# Side-chain replacements in a minibinder against TssD

Target, the type VI secretion system tube protein TssD from Draconibacterium (possibly one domain of it): MSLSARLHISGHRKEQKGIRIIECDFEFLQSVDSTTGQISGRMKGGKINVLLDIENDGELLHWMFNNVVKNGKIIFIGPPEGKSVKTIEFENAYLIYYKEVFKEVSSVTIRITISAQKMIIAGEQMENSWTGFKNY

Starting minibinder, 87 residues: SKKIPLRIRFLDKNGNVLSSRDTTLDVDADGEFSFKIWNEILEVEDDETVVITVDGTGLTDIEKAAVQAFVDILKALGVNVELEVVN

A model of the two together, with the target as the first chain:
């Protein structure tokens, strides 16, 4: 079955229902200690790449062009039987990439990249040391 | 930095391959590595298994540690993952 996940962005007109996600991935940086082979330091990065089932969206463009930060989350919903729900939360995030993706039958999807200062995935936390950002 | 090829196979409870994906683990000389987690990994059920295959030939100790760390991160996220090293 296809992915059943939705993107919720604070202040977006579809915040409550969420925007349907067609596909997504998350990018991170981590370090290992060469002597012990163990994970060293905190995880960094926190980029979220998402293909959204939505047409042209001026609110997303405003987010990107005005260099504001936003909070939000991605909720993965299991089958109707309601087994597992996984939540990825992001805080103080910029929208750093926006591309409209056209399909043959005049349907439009939007690919975006969200760069977050902080993410929480299944109880694990990533946080970047950023300065100078503004939350509008 | 070095781009280490990984093959990721998704297995059902009986060991049948449901799907496969190729990716890379990008490791620098200081042990910092970048990796990607995509939705298929997060959708793995409790009775399914992810098998990660890497060619260990020519990998340095730090590169091997980074591969193991990637596997350990997936395990910490609750993924039933196994590492297969080939030579």
């Amino acid at each position: 079955m296809s992915l059943s996940a939705r993107l919720h962005i604070s202040g977006h007109r579809k915040e409550q229902k969420g925007i349907r996600i067609i596909e997504c991935d998350f990018e991170f940086l981590q370090s290992v200690d060469s002597t012990t082979g163990q994970i060293s330091g905190r995880m960094k990065g926190g980029k979220i790449n998402v293909l959204l089932d939505i047409e042209n969206d001026g609110e997303l463009l405003h987010w990107m062009f005005n260099n504001v930060v936003k909070n939000g989350k991605i909720i993965f919903i299991g089958p109707p039987e309601g087994k597992s729900v996984k939540t990825i939360e992001f805080e103080n995030a910029y929208l750093i990439y926006y591309k409209e993706v056209f399909k043959e039958v005049s349907s439009v999807t939007i690919r975006i990249t969200i760069s977050a200062q902080k993410m929480i995935i299944a109880g694990e936390q990533m946080e970047n040391s950023w300065t100078g950002f503004k939350n509008y | 930095s070095k781009k280490i090829p990984l093959r990721i196979r998704f297995l059902d409870k009986n060991g049948n391959v449901l799907s496969s994906r190729d990716t890379t683990l990008d490791v620098d000389a200081d042990g910092e590595f970048s990796f990607k987690i995509w939705n298929e990994i997060l959708e793995v059920e409790d009775d399914e298994t992810v098998v990660i295959t890497v060619d260990g030939t020519g990998l340095t100790d730090i590169e091997k540690a980074a591969v193991q760390a990637f596997v350990d991160i997936l395990k910490a996220l609750g993924v039933n993952v196994e590492l297969e090293v080939v030579n």

The site centred on an exposed target strand, which the binder's third strand joined through backbone hydrogen bonds to Cys24, Phe26, Phe28, Gln30 and Val32, with the first helix supplying the Cys24 link. That helix also lay against target Leu3 and Phe76, while the second covered target Ile39 and Met43.

All structures and binding effects here were computed, and however reasonable they look, none was measured. Each design was compared with the baseline, the best design up to that point. Replaced residues always belong to the binder, and the partners they touch belong to the target.

## Design 1: D30E/F33Y/E43D

Loop residue Asp30 grazed target Val32, strand residue Phe33 rested against Gln30 and Ser31, and Glu43 in the first helix met Leu3. Predicted affinity fell sharply, and the model could not place the binder reliably. The added hydroxyl at 33 or the shorter acid at 43 may have fitted poorly.

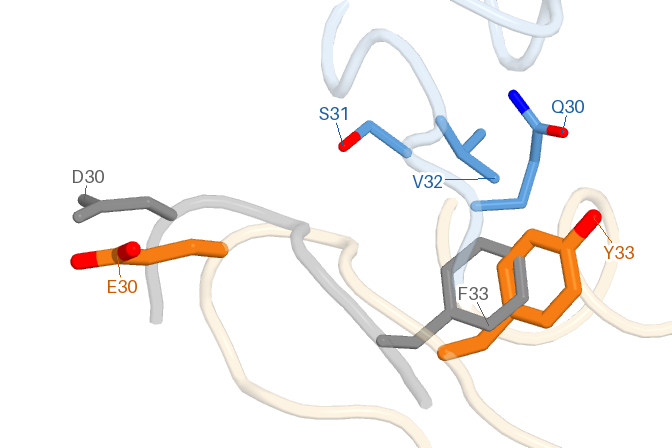
F33Y and D30E near target Gln30, Ser31 and Val32, with old side chains gray, new ones orange and target residues blue. In every panel, a dashed line is a polar contact in that particular model; the description keeps to bonds found in a majority of the models.

## Design 2: F33L/F35V/W38R

Three aromatics on the pairing strand were replaced: Phe33 by target Gln30 and Ser31, Phe35 against Phe28 and Met43, and Trp38 over Asp25. The design was far less likely to bind, by the model, and its position was uncertain. Arginine might complement Asp25, but losing so much ring surface probably outweighed any attraction.

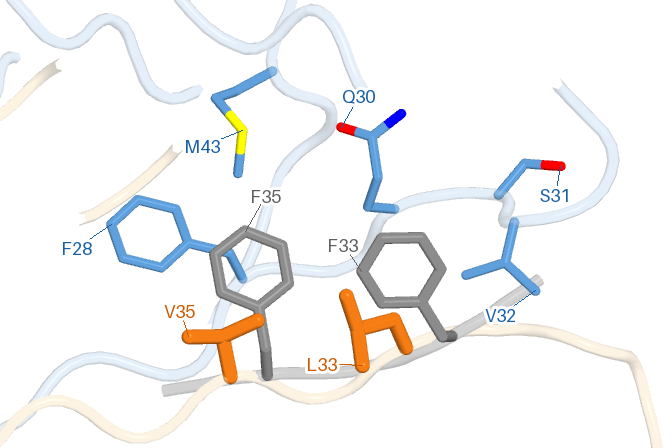
F33L and F35V with target Phe28, Gln30, Ser31 and Met43.

## Design 3: F35A/N39Y/I73M

Phe35 and the second helix's Ile73 shared target Met43, while Asn39, in the first helix, touched Leu3 and hydrogen-bonded to the Cys24 backbone. Computed binding went down steeply, leaving no dependable arrangement. Alanine probably left a hollow, and tyrosine could hardly reproduce the amide's short polar link.

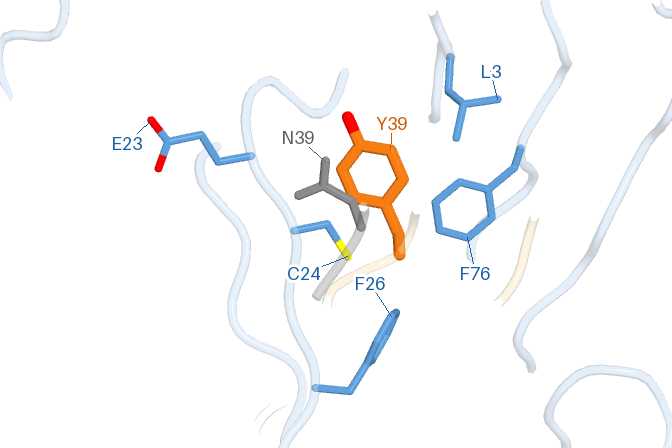
N39Y among target Leu3, Cys24 and Phe76.

## Design 4: E32S/F33Q/W38R

On the pairing strand, Glu32 brushed target Leu29, Gln30 and Ser31, Phe33 lay on the latter two, and Trp38 covered Asp25. This combination was far inferior by the score and had no settled placement. As in design 2, flexible side chains may have been poor substitutes for flat rings.

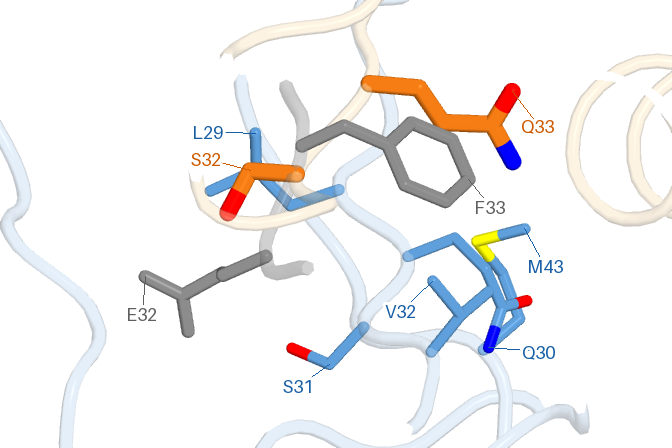
F33Q and E32S beside target Leu29, Gln30 and Ser31.

## Design 5: G31D/E32K/I62V

Gly31 paired its backbone with target Val32, Glu32 skimmed the target strand, and Ile62 in the second helix touched Ser34. Predicted binding was greatly reduced, with no trustworthy complex. Glycine permits backbone shapes that other residues resist, so replacing it may have disturbed the pairing, although the charge reversal could also have mattered.

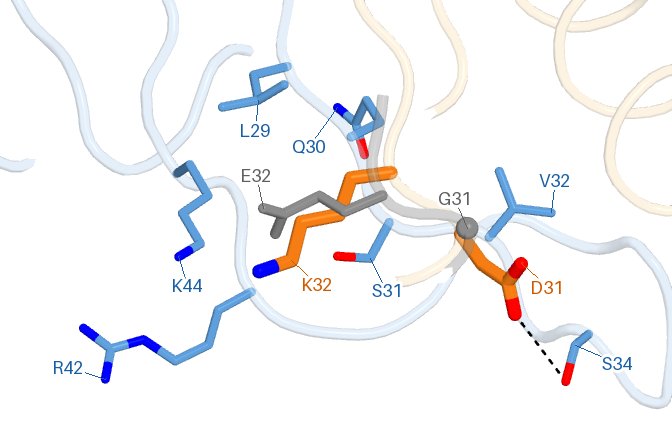
E32K and G31D near target Ser31, Val32 and Lys44.

## Design 6: K36R/I62Y

Strand residue Lys36 lay against target Asp25 and Glu27, and Ile62 against Ser34. The model rated binding much less likely and could not settle on an orientation. Arginine preserved the positive charge, making the bulky tyrosine a plausible culprit, but neither replacement was tested alone.

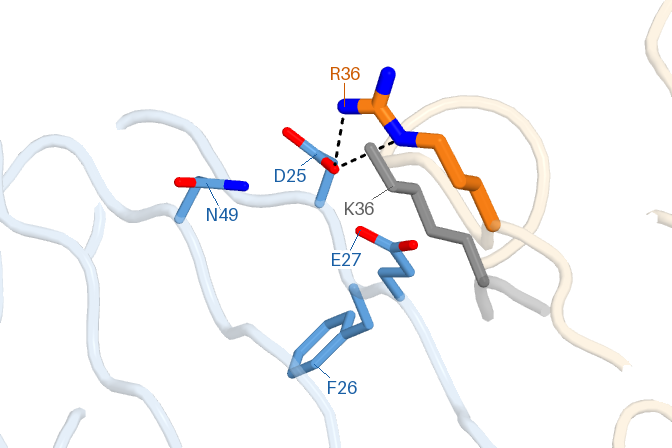
K36R with target Asp25 and Glu27.

## Design 7: E32D/N39Y/L42G

Glu32 touched the target only lightly, Asn39 bonded to Cys24, and Leu42 in the first helix nestled against Phe26 and Phe76 while its backbone bonded to Lys86. Predicted affinity fell a long way, and the docking was unreliable. Glycine removed a hydrophobic side chain and may have loosened the helix, just as tyrosine removed the nearby amide.

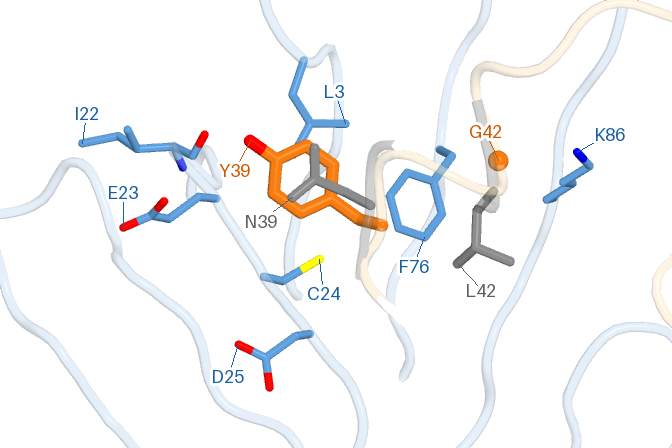
L42G and N39Y, laid onto the baseline's pose, near target Leu3, Cys24, Phe76 and Lys86.

## Design 8: D30S/L42P

Asp30 made glancing contact with target Val32, whereas Leu42 sat against Phe26 and Phe76. Computed binding dropped heavily, and no convincing complex emerged. Proline lacks a backbone NH and has little reach, so it may have strained the helix and underfilled this aromatic patch.

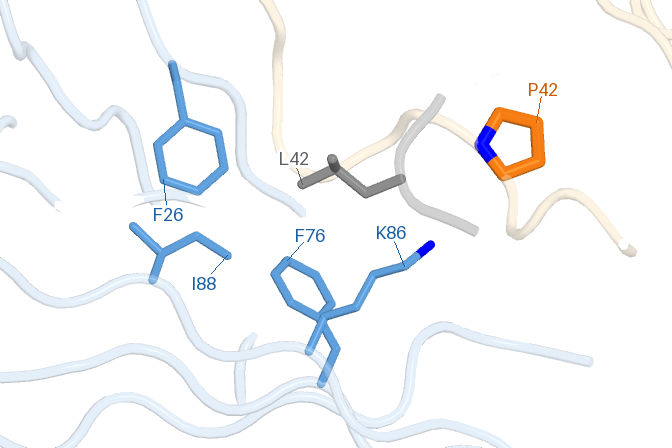
L42P, overlaid on the baseline's pose, with target Phe26, Phe76, Lys86 and Ile88.

## Design 9: L42F/I73A

One replacement enlarged Leu42, beside target Phe26 and Phe76, and the other shortened Ile73, beside Gln30 and Met43. The result was inferior by the score, with an uncertain binding mode. A ring might have crowded the first spot while alanine left a gap at the second.

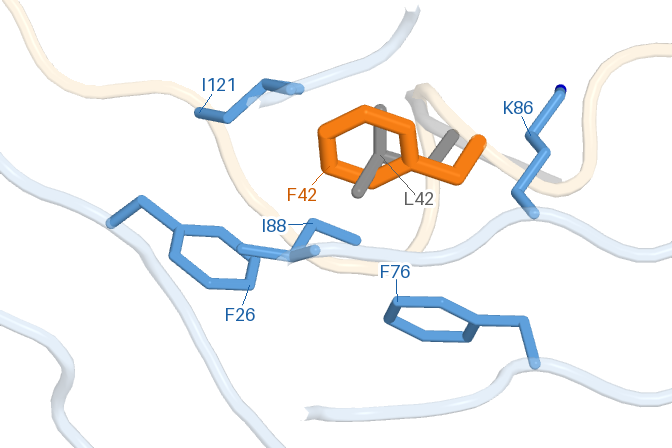
L42F, superposed on the baseline's pose, near target Phe26, Phe76 and Ile88.

## Design 10: E32D/E43I

Glu32 lay loosely along target Leu29 to Ser31, and Glu43 leaned on Leu3. Predicted binding was reduced, and the binder's placement was doubtful. Although isoleucine offered Leu3 a nonpolar partner, both new side chains favor their local backbone structure less than glutamate does, which may have offset that.

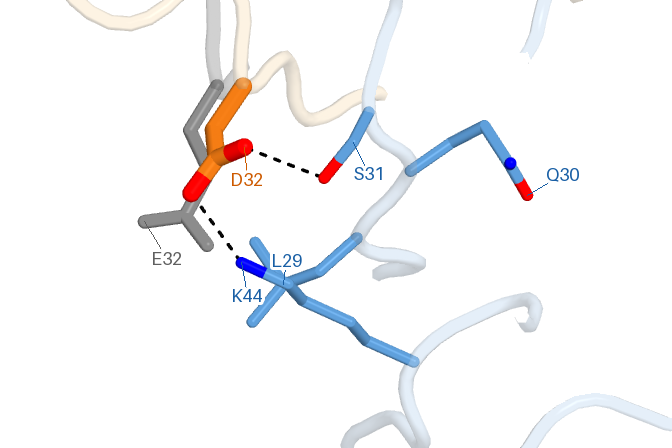
E32D next to target Leu29, Gln30, Ser31 and Lys44.

## Design 11: E32Q/F35Y/L77I

Glu32 grazed the target strand, Phe35 met Phe28 and Met43, and Leu77 in the second helix touched Ile121. Predicted affinity fell. Gln32 remained peripheral, and Ile77 reached Met126 as well as Ile121. Tyr35 kept its backbone pairing and its contact with Phe28 but lost Met43, suggesting that a hydroxyl suited this greasy spot poorly.

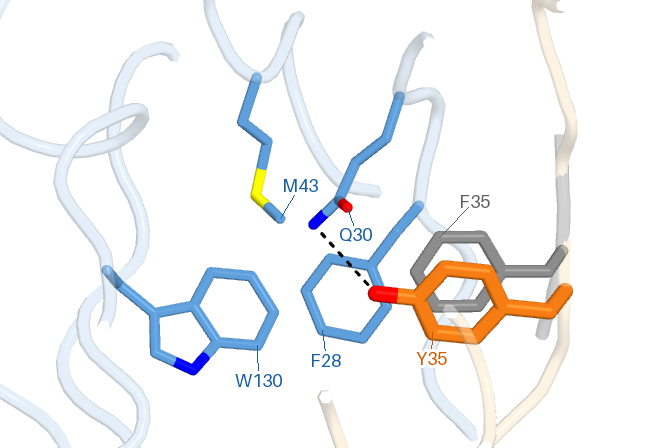
F35Y with target Phe28, Gln30 and Met43.

## Design 12: E32N/S34D/L42Q

Strand residues Glu32 and Ser34 made only faint contacts around target Leu29, while Leu42 lay on Phe26 and Phe76. By the model, this design was far less likely to bind, and it found no reliable position. Glutamine brought a polar group to an aromatic surface, and asparagine and aspartate may have weakened the binder's strand.

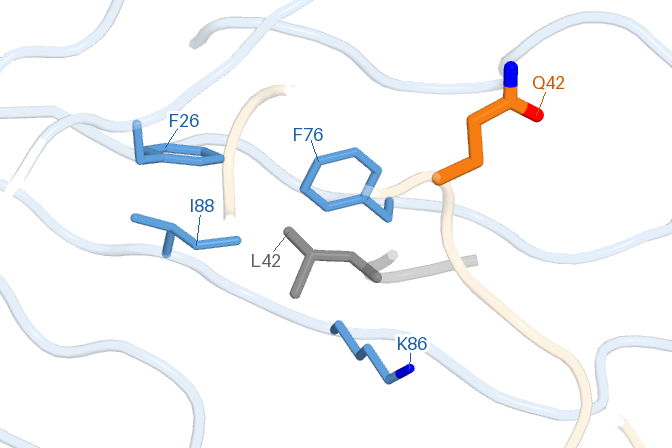
L42Q, laid onto the baseline's pose, beside target Phe26, Phe76 and Ile88.

## Design 13: N39E/E43A/A65L

Asn39 bonded to target Cys24, Asn39 and Glu43 both touched Leu3, and Ala65 in the second helix fitted against Val32 and Gly37. Computed binding went down, with the geometry left unresolved. A charged glutamate cannot donate a side-chain hydrogen bond as an amide can, and leucine may have been too large at 65.

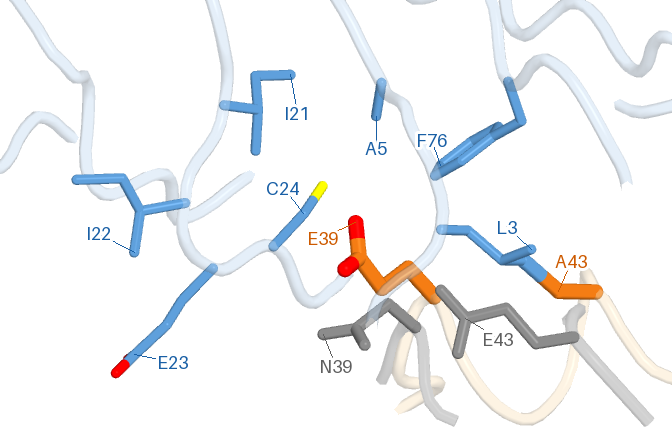
N39E and E43A around target Leu3, Glu23, Cys24 and Phe76.

## Design 14: N39Q/E43L/E45Q

Asn39 bonded to target Cys24 and shared Leu3 with Glu43, while loop residue Glu45 had no steady partner. Predicted binding was improved, and this design became the baseline.

Gln39 preserved the hydrogen bonding to Cys24 and the contact with Leu3, and extended to Glu23 and Phe76. Leu43 only brushed Leu3 and Gly78, and Gln45 grazed Pro79. The longer amide plausibly added packing without sacrificing its polar link, though shedding negative charge near an acidic stretch of the target may also have helped.

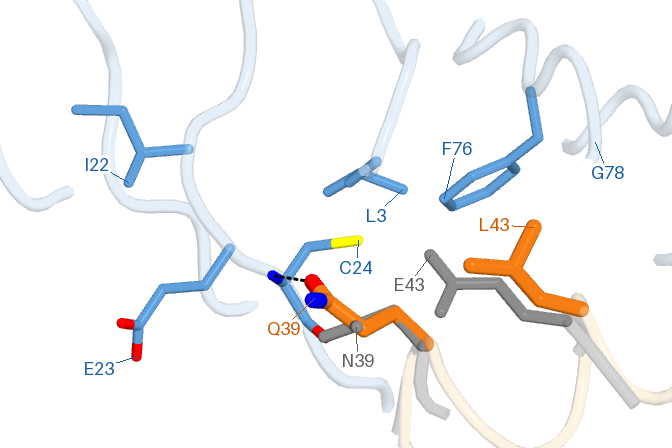
N39Q and E43L with target Leu3, Glu23, Cys24, Phe76 and Gly78.

## Design 15: F10I/W38Y

Phe10, in the binder's first strand, had no steady target contact, and Trp38 lay over Asp25. Predicted affinity rose sharply, so both replacements joined those of design 14 in the baseline.

Ile10 still had no partner, and Tyr38 still covered Asp25. Elsewhere, Phe33 settled against Ser31, while Leu42 lost Phe76 and Leu77 lost Ile121. These contacts do not explain the gain. The smaller ring may have fitted better, or Ile10 may have adjusted the binder's own packing.

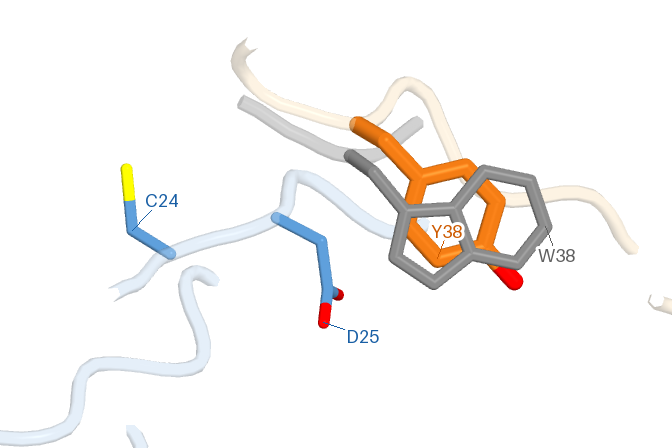
W38Y beside target Cys24 and Asp25.

## Design 16: E32D/F35L

In this baseline, Glu32 rested on target Leu29, and Phe35 still met Phe28 and Met43. The pair of replacements proved far inferior by the score. Asp32 traded Leu29 for a hydrogen bond to Ser31, and Ser34 gained one to Glu27, but Leu35 lost Met43 and Lys36 left Asp25. The new polar links apparently could not repay the lost packing.

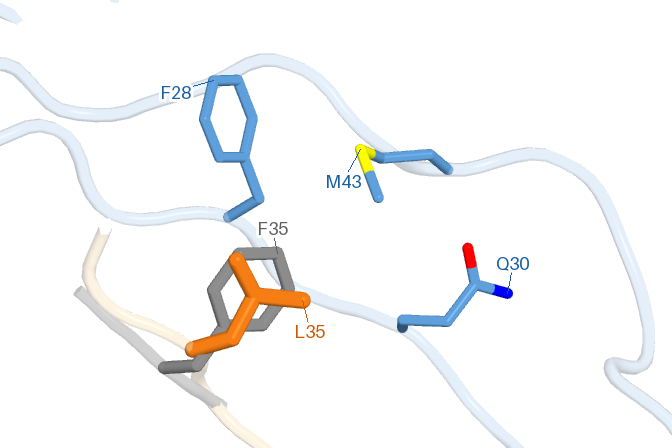
F35L near target Phe28, Gln30 and Met43.

## Design 17: Q39M/A66G/L77A

Gln39 bonded to target Cys24 amid Leu3, Glu23 and Phe76. In the second helix, Ala66 grazed Val32 and Leu77 touched Glu124. Computed binding went far down.

Met39 kept the packing and backbone pairing but lost the side-chain bond to Cys24. Ala77 only brushed Trp130, and Gly31 no longer paired with Val32. The missing amide probably mattered, though Gly66 may also have loosened its helix.

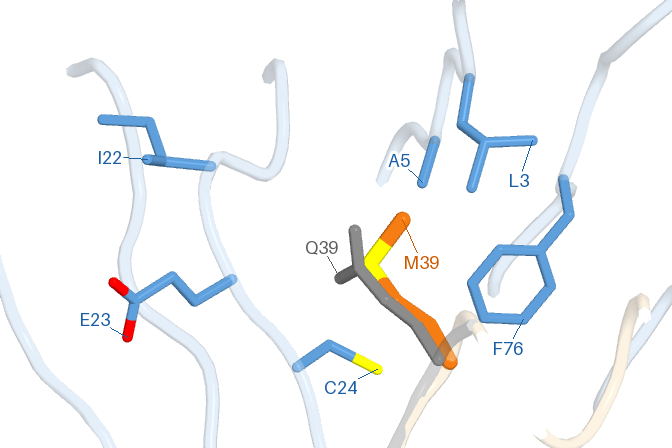
Q39M among target Leu3, Glu23, Cys24 and Phe76.

## Design 18: F33L/A69E

Phe33 lay on target Gln30 and Ser31, and Ala69 in the second helix faced Ile39. Predicted binding was severely reduced. Leu33 held Gln30 but lost Ser31, Glu69 touched both Gln30 and Ile39, and Phe35 slipped off Met43. A larger, charged residue beside Ile39 may have disturbed the fit, compounding the loss of the ring.

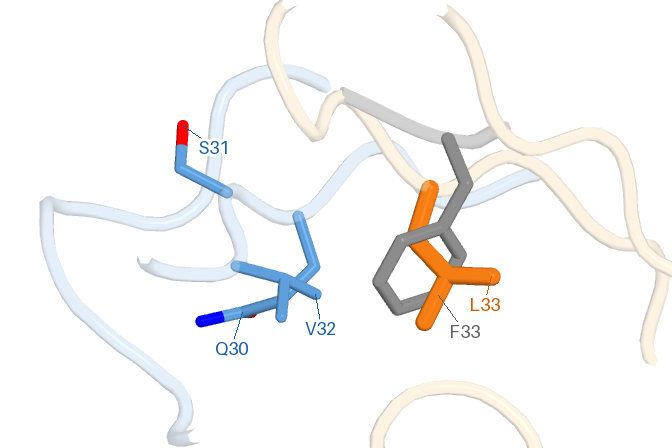
F33L with target Gln30, Ser31 and Val32.

## Design 19: F35Y/L42P

Phe35 contacted target Phe28 and Met43, while Leu42 now sat against Phe26 and Ile88. Predicted affinity fell steeply. Tyr35 again lost Met43. Pro42 kept the backbone bond to Lys86 but exchanged Phe26 and Ile88 for Phe76, and Gln39 lost Phe76. Backbone bonding apparently could not make up for poorer filling of these hydrophobic patches.

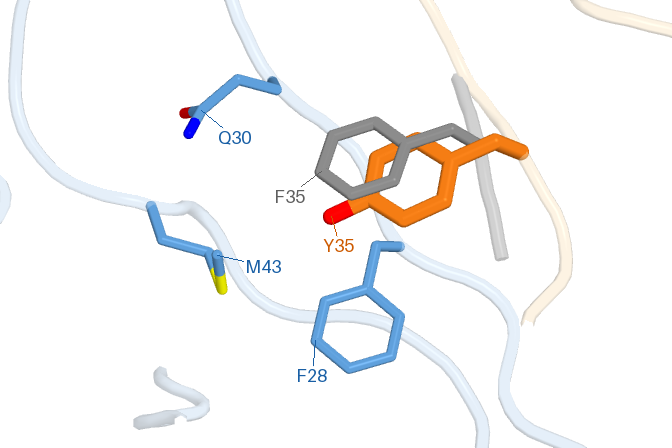
F35Y beside target Phe28, Gln30 and Met43.

## What this target wants from a binder

The best design overall was design 15, carrying F10I/W38Y/N39Q/E43L/E45Q. It was far more likely to bind than the starting design, by the model, and its interface was confidently predicted.

Final sequence: SKKIPLRIRILDKNGNVLSSRDTTLDVDADGEFSFKIYQEILLVQDDETVVITVDGTGLTDIEKAAVQAFVDILKALGVNVELEVVN

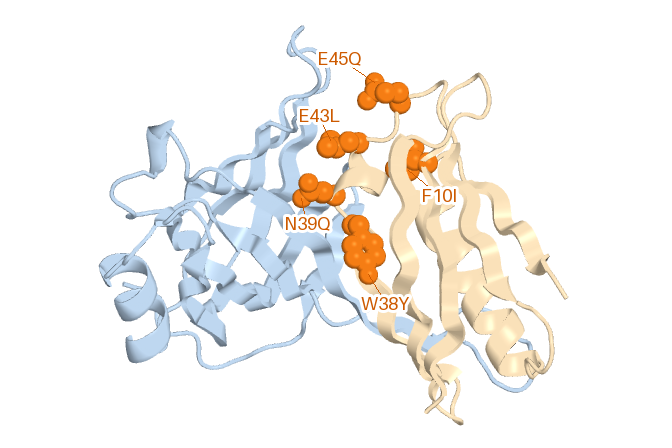
The whole final complex, with the target pale blue, the binder pale orange and side chains that differ from the start as orange spheres.

The predictions favored continuous backbone pairing, from binder Gly31 through Phe33, Phe35 and Ile37 to Gln39, along target Val32 to Cys24. Phenylalanine was preferred at binder 33 and 35, the latter reaching both target Phe28 and Met43. Binder Lys36 and Tyr38 covered the acidic patch around target Asp25.

In the binder's first helix, the model favored an amide at 39 that could bond to the Cys24 backbone, leucine at 42 against target Phe26 and Ile88, and Leu43, which in the final complex met target Leu3 and Phe76. The second helix kept small alanines at 65 and 69, with Ile73 against target Ile39 and Met43.

The predictions argued against shrinking the phenylalanines at binder 33 and 35 or adding hydroxyls to them, losing the amide at 39, replacing Leu42 or Gly31, and putting bulk or charge at 65 and 69. Because every design combined replacements, these preferences remain inferences, best supported where the same contact was lost repeatedly, as between binder position 35 and target Met43.